# Fitting a minibinder to a viral phosphatase domain

The surface this binder covers is mostly loops, with a short stretch of helix and a little strand, and it mixes charged side chains with small hydrophobic patches. It belongs to a tyrosine specific protein phosphatases domain-containing protein from unclassified Caudoviricetes.

Target sequence: MRRVKFYSRLAAQALTDESYIISIRCPEQDVKFVREHKAVLVLVFDDVEDYVDNRYQMFDYVHADKILTFIDKIPDGETLIVHCEAGVSRSAAVAKFLQGIGWEVKTDRFCNGKLDMANGRVYGMLRTVHYSRSKNEA

The minibinder has 63 residues and meets the target with two helices.

Starting sequence: ESLEEQFVRLKFESARLQREIREAREAGDTEALERLLDEYRRTKRQLAEVSAAYQEGQFAAFQ

Co-folded model of the target and the binder:
Amino acid sequence: MRRVKFYSRLAAQALTDESYIISIRCPEQDVKFVREHKAVLVLVFDDVEDYVDNRYQMFDYVHADKILTFIDKIPDGETLIVHCEAGVSRSAAVAKFLQGIGWEVKTDRFCNGKLDMANGRVYGMLRTVHYSRSKNEA
Amino acid sequence: ESLEEQFVRLKFESARLQREIREAREAGDTEALERLLDEYRRTKRQLAEVSAAYQEGQFAAFQ
């Protein structure tokens, strides 16, 4: 079984276990990990659900496709770390999606497992793209 | 009001503002749209501040 934790930026940066990481950042944000990790997918988008104006980058299908491609590389038994700034909305949405497709959400001192504030656009679009890909593969 | 409660309230306000911005744009109400966009930016800044404070409190609790 593959497992997921979702962290704030600060918790992810301090992570000493060599990990697979999805790093969700704001534009021009500098994120520096204390060590080199197994693989890092960097995504840049804001915590928005609908169009506001051009200063805010929305999650779109390109981001979803990159996530789905990245997680296909993760071996069974591994744990994926997903982080954003707060570790509450964007990263939780990825974890919520993964839980819905059979991953185990794990908790620790930095991940309380709460999915109630998950970004609805991220969650919904991941499901849409995932099931589109699964249909095409069948 | 705890930091967690502030975060939840601000997330709820953010969602409301996104809806009102869509409605103002659809109505062509440019005065309301400008006001709502300014309010949205302030709400997002407050969310960032509350999130940063909460994270610092979490690390301080684990010496």

Every binding verdict here is computed from predicted structures, and neither structures nor outcomes are measured. Each mutant is compared with the baseline, the best design up to that point.

## 1. F62Q

Is the F62Q mutant predicted to outperform the baseline in binding the target?

No, it performs on par, and the baseline stays. Near the end of helix 2, the binder's F62 rests against target R109. Glutamine keeps that contact and also reaches target F110, which suggests that an aromatic ring is dispensable here.

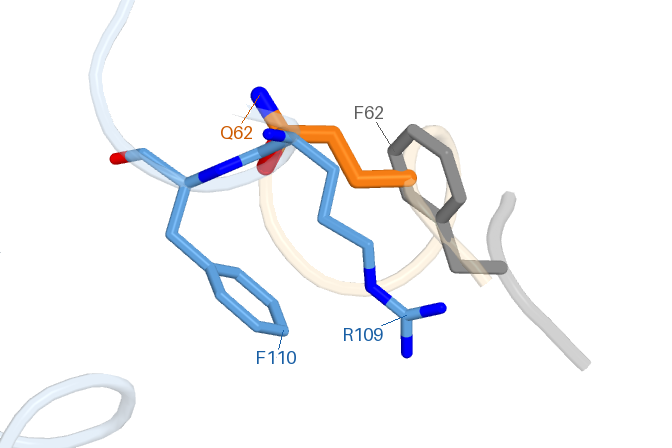
F62Q beside target R109 and F110, with the old side chain gray, the new one orange and target residues blue. Dashes in these pictures mark polar contacts in a single prediction; the discussion ignores those that don't recur across predictions.

## 2. F59L

Is F59L a predicted gain, a loss or neutral for binding?

Neutral, so it is not kept. In helix 2, the binder's F59 lies against target F110, whereas leucine meets target L10. Trading one hydrophobic contact for another may explain the even result.

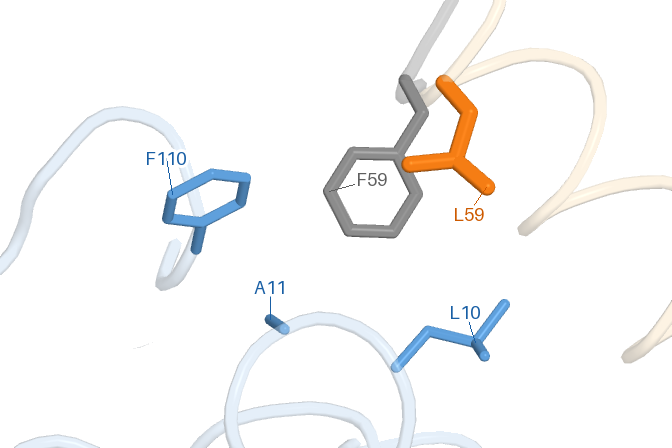
F59L with target L10, A11 and F110.

## 3. L37M

Would L37M tighten or loosen the modelled grip on the target?

Loosen it, so leucine stays. Both side chains reach from helix 2 to target V52 and D53, but the mutant loses the contact between binder R41 and target R55. Flexible methionine may support this loop less well than branched leucine, though the contacts do not settle the cause.

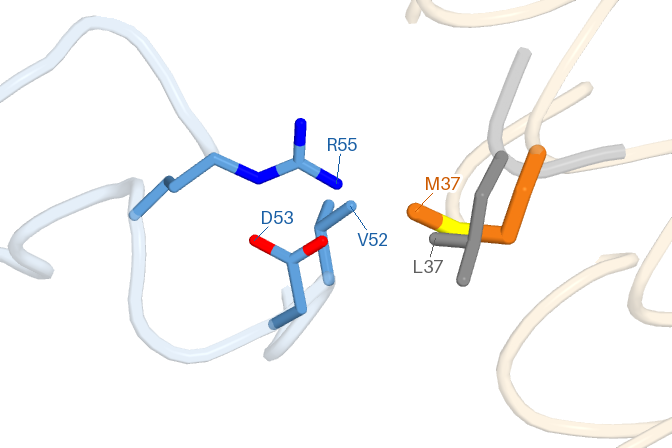
L37M with target V52, D53 and R55.

## 4. R25F

Does R25F weaken or strengthen the predicted association with the target?

It weakens it greatly and is dropped. The binder's R25, in helix 1, lies against target Y51 and hydrogen bonds to the backbone of target V52. Phenylalanine cannot donate that bond, a plausible reason for the loss. The mutant cannot be placed reliably on the target, so its contacts are unknown.

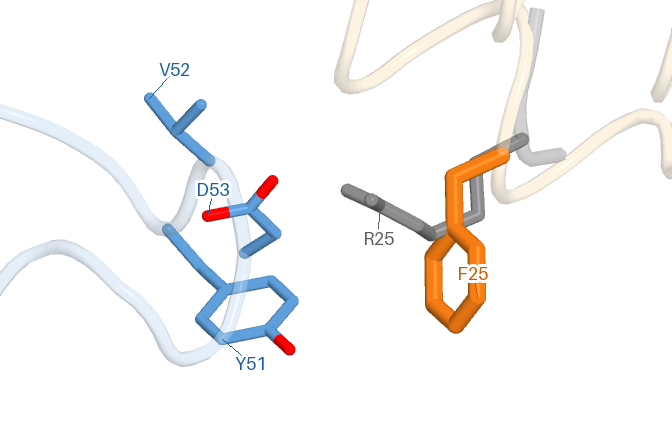
R25F laid onto the baseline's pose, with target Y51, V52 and D53.

## 5. Q18A

Does predicted binding go up, go down or stay flat with Q18A?

It stays flat, and glutamine remains. From helix 1, the binder's Q18 hydrogen bonds to the target's E49 side chain and E49 and D50 backbone, and touches its V52. Alanine only grazes D50 and V52. Those bonds may be worth little more than the bonds to water they replace.

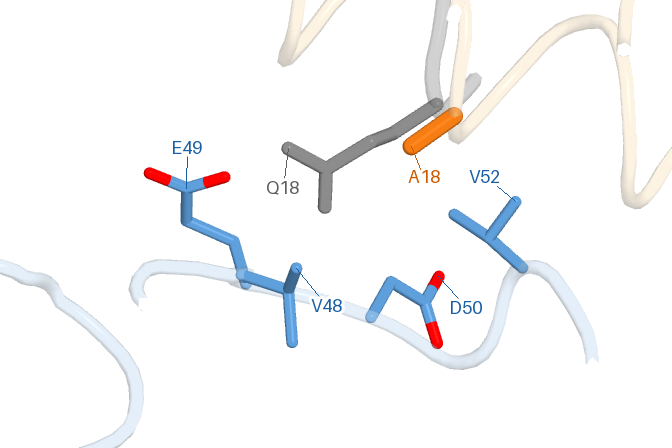
Q18A with target V48, E49, D50 and V52.

## 6. F7V

Is F7V expected to bind the target better than the baseline does?

No, it underperforms and is set aside. The binder's F7, early in helix 1, covers target A86 and V88. Valine loses both and touches target M117 instead, so it is probably too short to fill the ring's place.

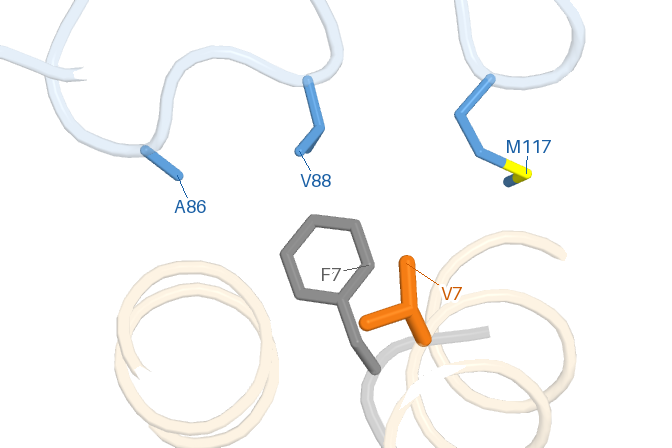
F7V with target A86, V88 and M117.

## 7. R25A

Does R25A count as a gain, a loss or neutral for computed binding?

A large loss, so arginine stays. Prediction finds no trustworthy bound arrangement. Alanine has neither arginine's reach toward target Y51 nor its donors for the target's V52 backbone. With both a large and a small replacement faring badly, arginine's particular chemistry seems to matter.

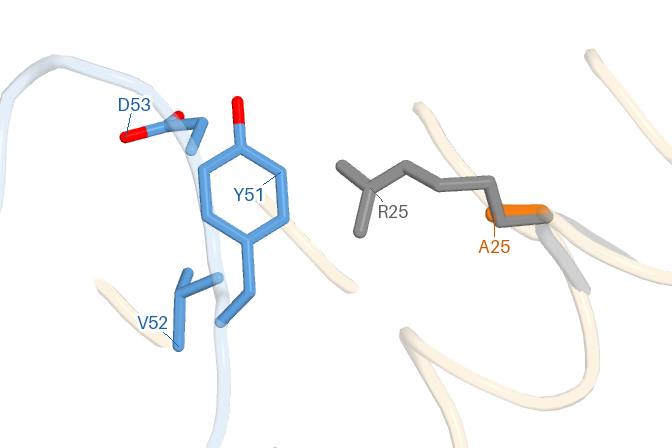
R25A laid onto the baseline's pose, with target Y51, V52 and D53.

## 8. K11H

Would K11H be expected to tighten or loosen the binder's hold?

Tighten it, and this mutant becomes the baseline. In helix 1, the binder's K11 forms salt bridges with target D47 and E49, hydrogen bonds to target S89 and leans on target M117. Histidine keeps only the M117 contact.

Elsewhere, binder Q55 moves its hydrogen bond from the backbone of target E85 to that of A86 and settles against that residue, while binder F59 gains target A14. Binder E4 loses its salt bridge to target K114, and binder Q18 its bond to the target's E49 side chain. Burying lysine's charge may cost more than its partners repay, or the shorter histidine may let helix 2 seat better.

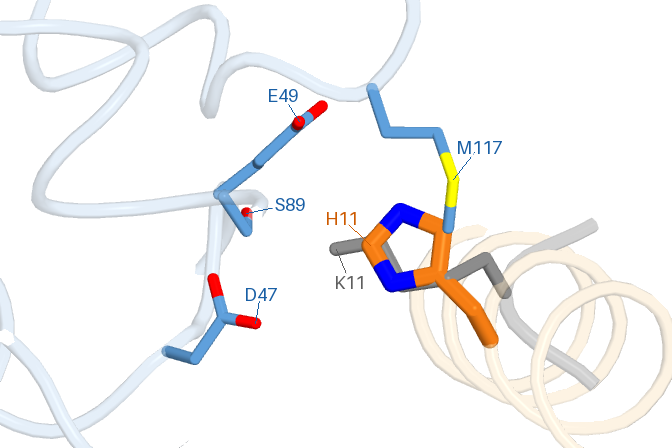
K11H with target D47, E49, S89 and M117.

## 9. F59L

On this baseline, does F59L weaken or strengthen the modelled association?

It weakens it sharply, so phenylalanine stays. The binder's F59 now sits among target L10, A11, A14 and F110, and leucine retains only F110. The same mutation is neutral in the starting design, probably because the ring has less packing to lose there.

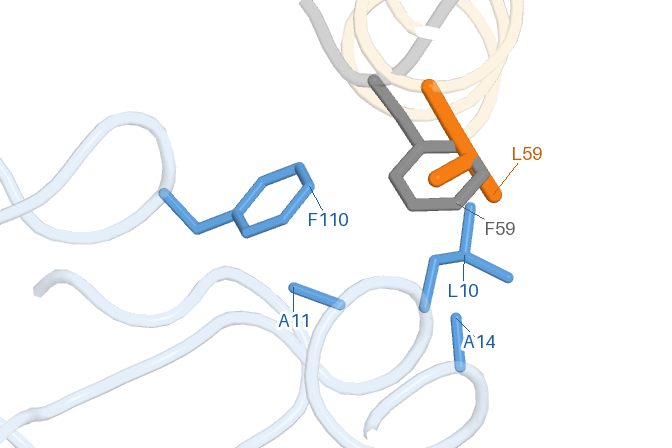
F59L with target L10, A11, A14 and F110.

## 10. F7Y

Up, down or flat: how does F7Y affect predicted binding?

Down, and it is dropped. Tyrosine touches target A86, V88 and M117, just as phenylalanine does. However, binder Q55 lets go of target A86 and binder F59 of target A14, while the links from binder E4 to target K114 and binder Q55 to target S8 return. The added hydroxyl may nudge the binder back toward its starting position.

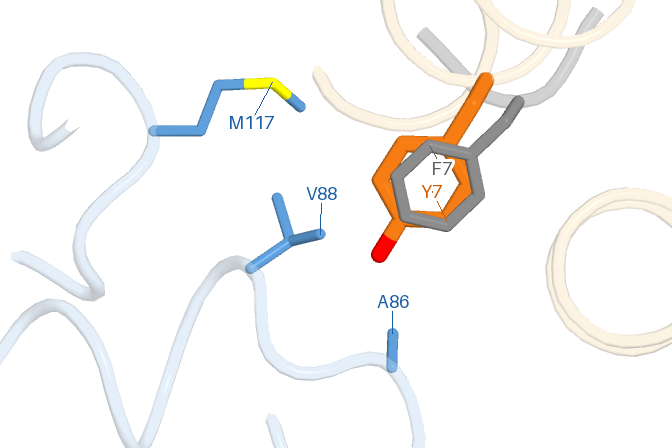
F7Y with target A86, V88 and M117.

## 11. F7H

Is it fair to say that F7H beats the baseline in predicted binding?

No, the two are about level, and F7 stays. Histidine keeps only target V88 of the old ring's partners. Binder H11 gains a hydrogen bond to the backbone of target M117, while the backbone of binder F62 loses one to target R109. A compact, flat ring appears to be an adequate substitute.

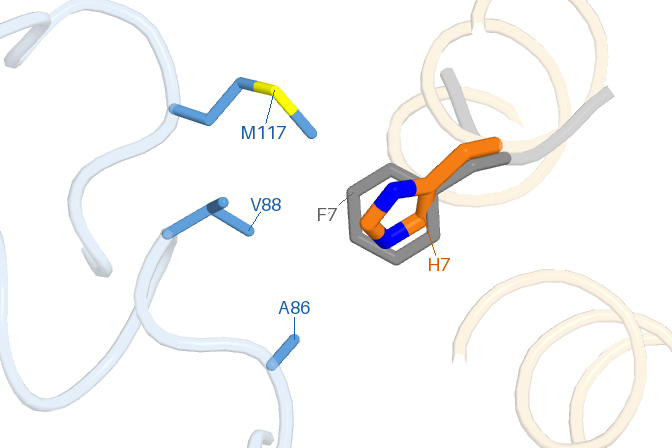
F7H with target A86, V88 and M117.

## 12. R41V

Is R41V a gain, a loss or neutral for modelled binding?

Neutral, and it is not kept. The binder's R41, in helix 2, lies against target R55, bringing two positive charges close. Valine only brushes target R55 and Y56, and binder Q55 loses its bond to the target's A86 backbone. Any relief from repulsion may be offset by the lost contacts.

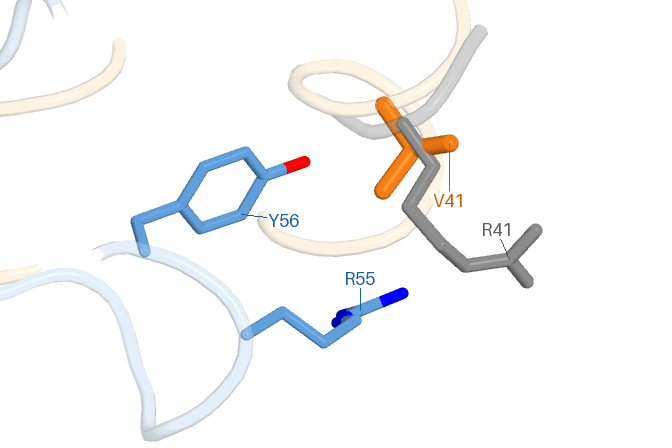
R41V with target R55 and Y56.

## 13. K44Y

Would K44Y tighten or loosen the predicted grip?

Likely neither, so lysine remains. From helix 2, the binder's K44 hydrogen bonds to the backbone of target D47. Tyrosine instead bonds to target D46 and rests on target Y56, apparently an even exchange.

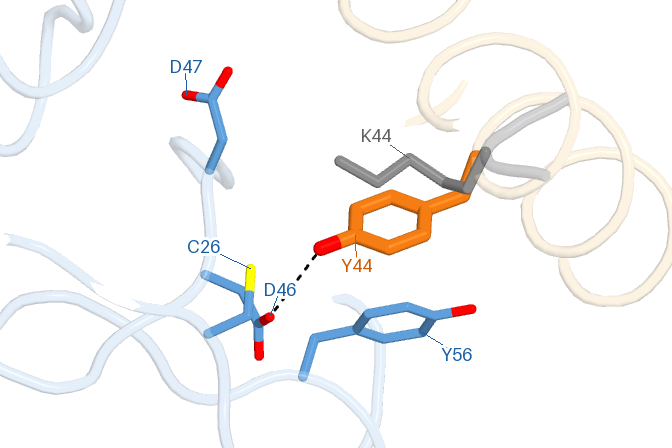
K44Y with target C26, D46, D47 and Y56.

## 14. F7L

Does F7L weaken or strengthen the computed association?

It weakens it and is discarded. Leucine makes no lasting contact with the target, giving up A86, V88 and M117. Binder H11 gains a bond to the target's M117 backbone, but binder Q55 loses its packing against target A86, and binder F62 its backbone bond to target R109. Hydrophobicity alone seems insufficient at position 7.

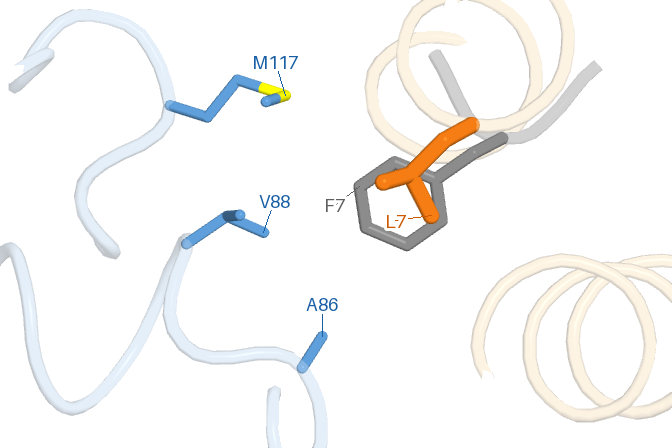
F7L with target A86, V88 and M117.

## 15. V8R

Does V8R send predicted binding up or down, or leave it flat?

Up, and V8R joins K11H in the baseline. In helix 1, the binder's V8 hardly reaches target M117. Arginine lies along M117 and forms a salt bridge with target D116, while binder H11 gains a hydrogen bond to the M117 backbone. A long carbon stem with a positive tip appears to suit these adjacent hydrophobic and acidic residues.

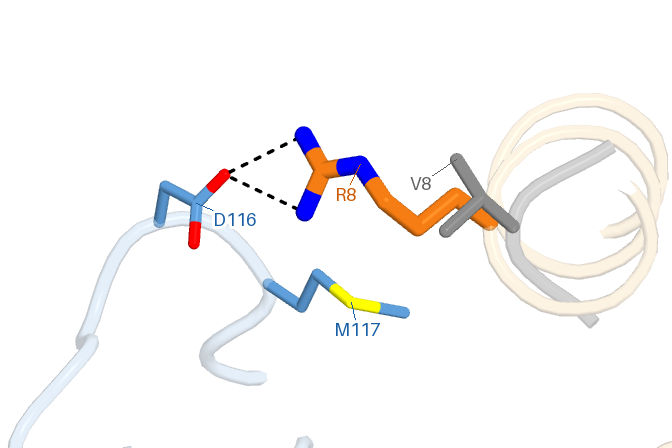
V8R with target D116 and M117.

## 16. F62A

Does F62A outperform the baseline in computed binding?

Yes, and it is carried forward with K11H and V8R. The binder's F62 touches target R109 and F110 on this baseline. Alanine keeps both contacts, and its backbone hydrogen bonds to R109. A small, helix-favoring residue may let the helix end sit closer, which would fit the larger glutamine's neutral result on the starting design.

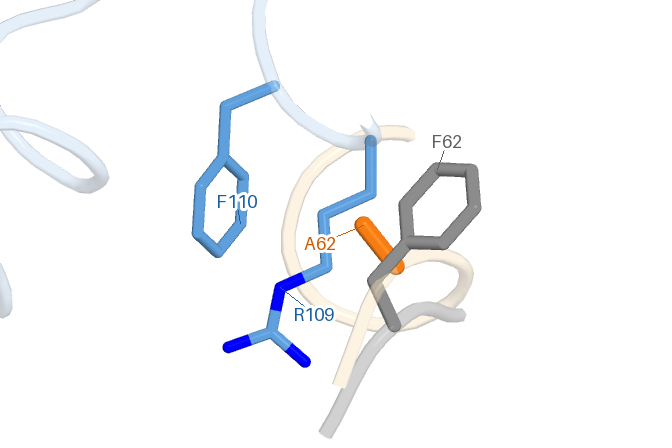
F62A with target R109 and F110.

## 17. R25F

On the present baseline, is R25F a predicted gain, a loss or neutral?

A large loss again, so R25 stays. Without arginine's contact with target Y51 and its bond to the target's V52 backbone, the binder has no dependable modelled position. The gains elsewhere apparently cannot replace this anchor.

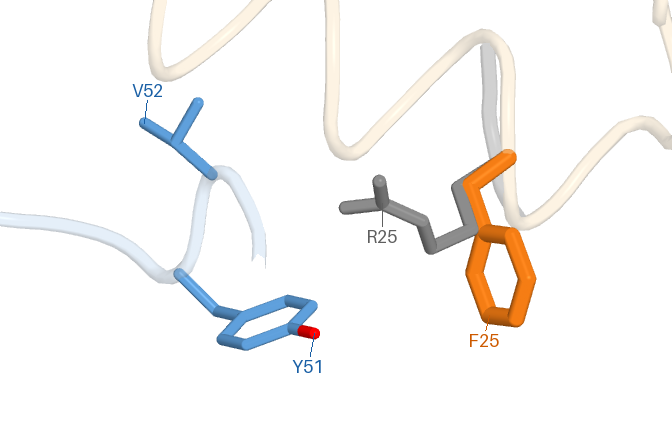
R25F laid onto the baseline's pose, with target Y51 and V52.

## 18. A52E

Is A52E expected to weaken or strengthen the association?

It does neither, and alanine remains. At this position in the binder's helix 2, neither alanine nor glutamate holds a contact with the target, so the added charge probably just meets solvent.

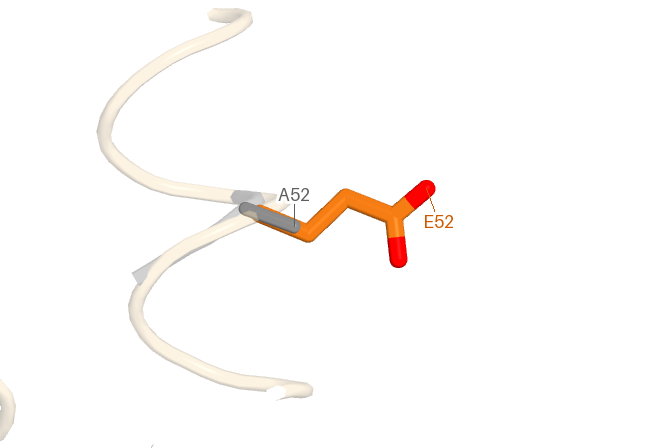
A52E, with no target residue near enough to draw.

## What does this target want from a binder?

The best design carries V8R, K11H and F62A, and is predicted to bind far better than the start, with a confidently modelled interface.

Final sequence: ESLEEQFRRLHFESARLQREIREAREAGDTEALERLLDEYRRTKRQLAEVSAAYQEGQFAAAQ

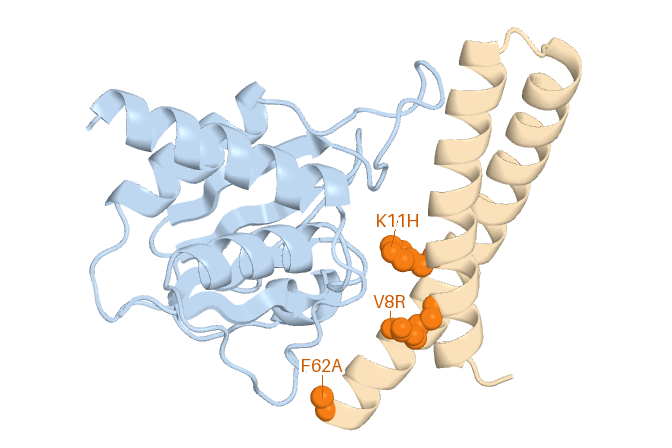
The final complex, with the target pale blue, the binder pale orange and side chains that differ from the start as orange spheres.

On the binder's helix 1, the predictions favor arginine at 25 to hold target Y51 and the V52 backbone, arginine at 8 to span target D116 and M117, and histidine over lysine at 11, also beside M117. Position 7 does best with a flat ring, phenylalanine or histidine, against target V88.

On helix 2, they favor phenylalanine at 59 for the patch formed by target L10, A11, A14 and F110, a small alanine at 62 beside target R109, and leucine at 37. Binder R22 pairs with target D50, binder Y40 covers target V52 and Y56, and binder Q55 bonds to the target's A86 backbone, though no mutant tests these three. Binder positions 18, 41, 44 and 52 each tolerate the one replacement tried.

The predictions argue against phenylalanine or alanine at binder position 25, valine, leucine or tyrosine at 7, methionine at 37, and leucine at 59 once the ring there is fully seated.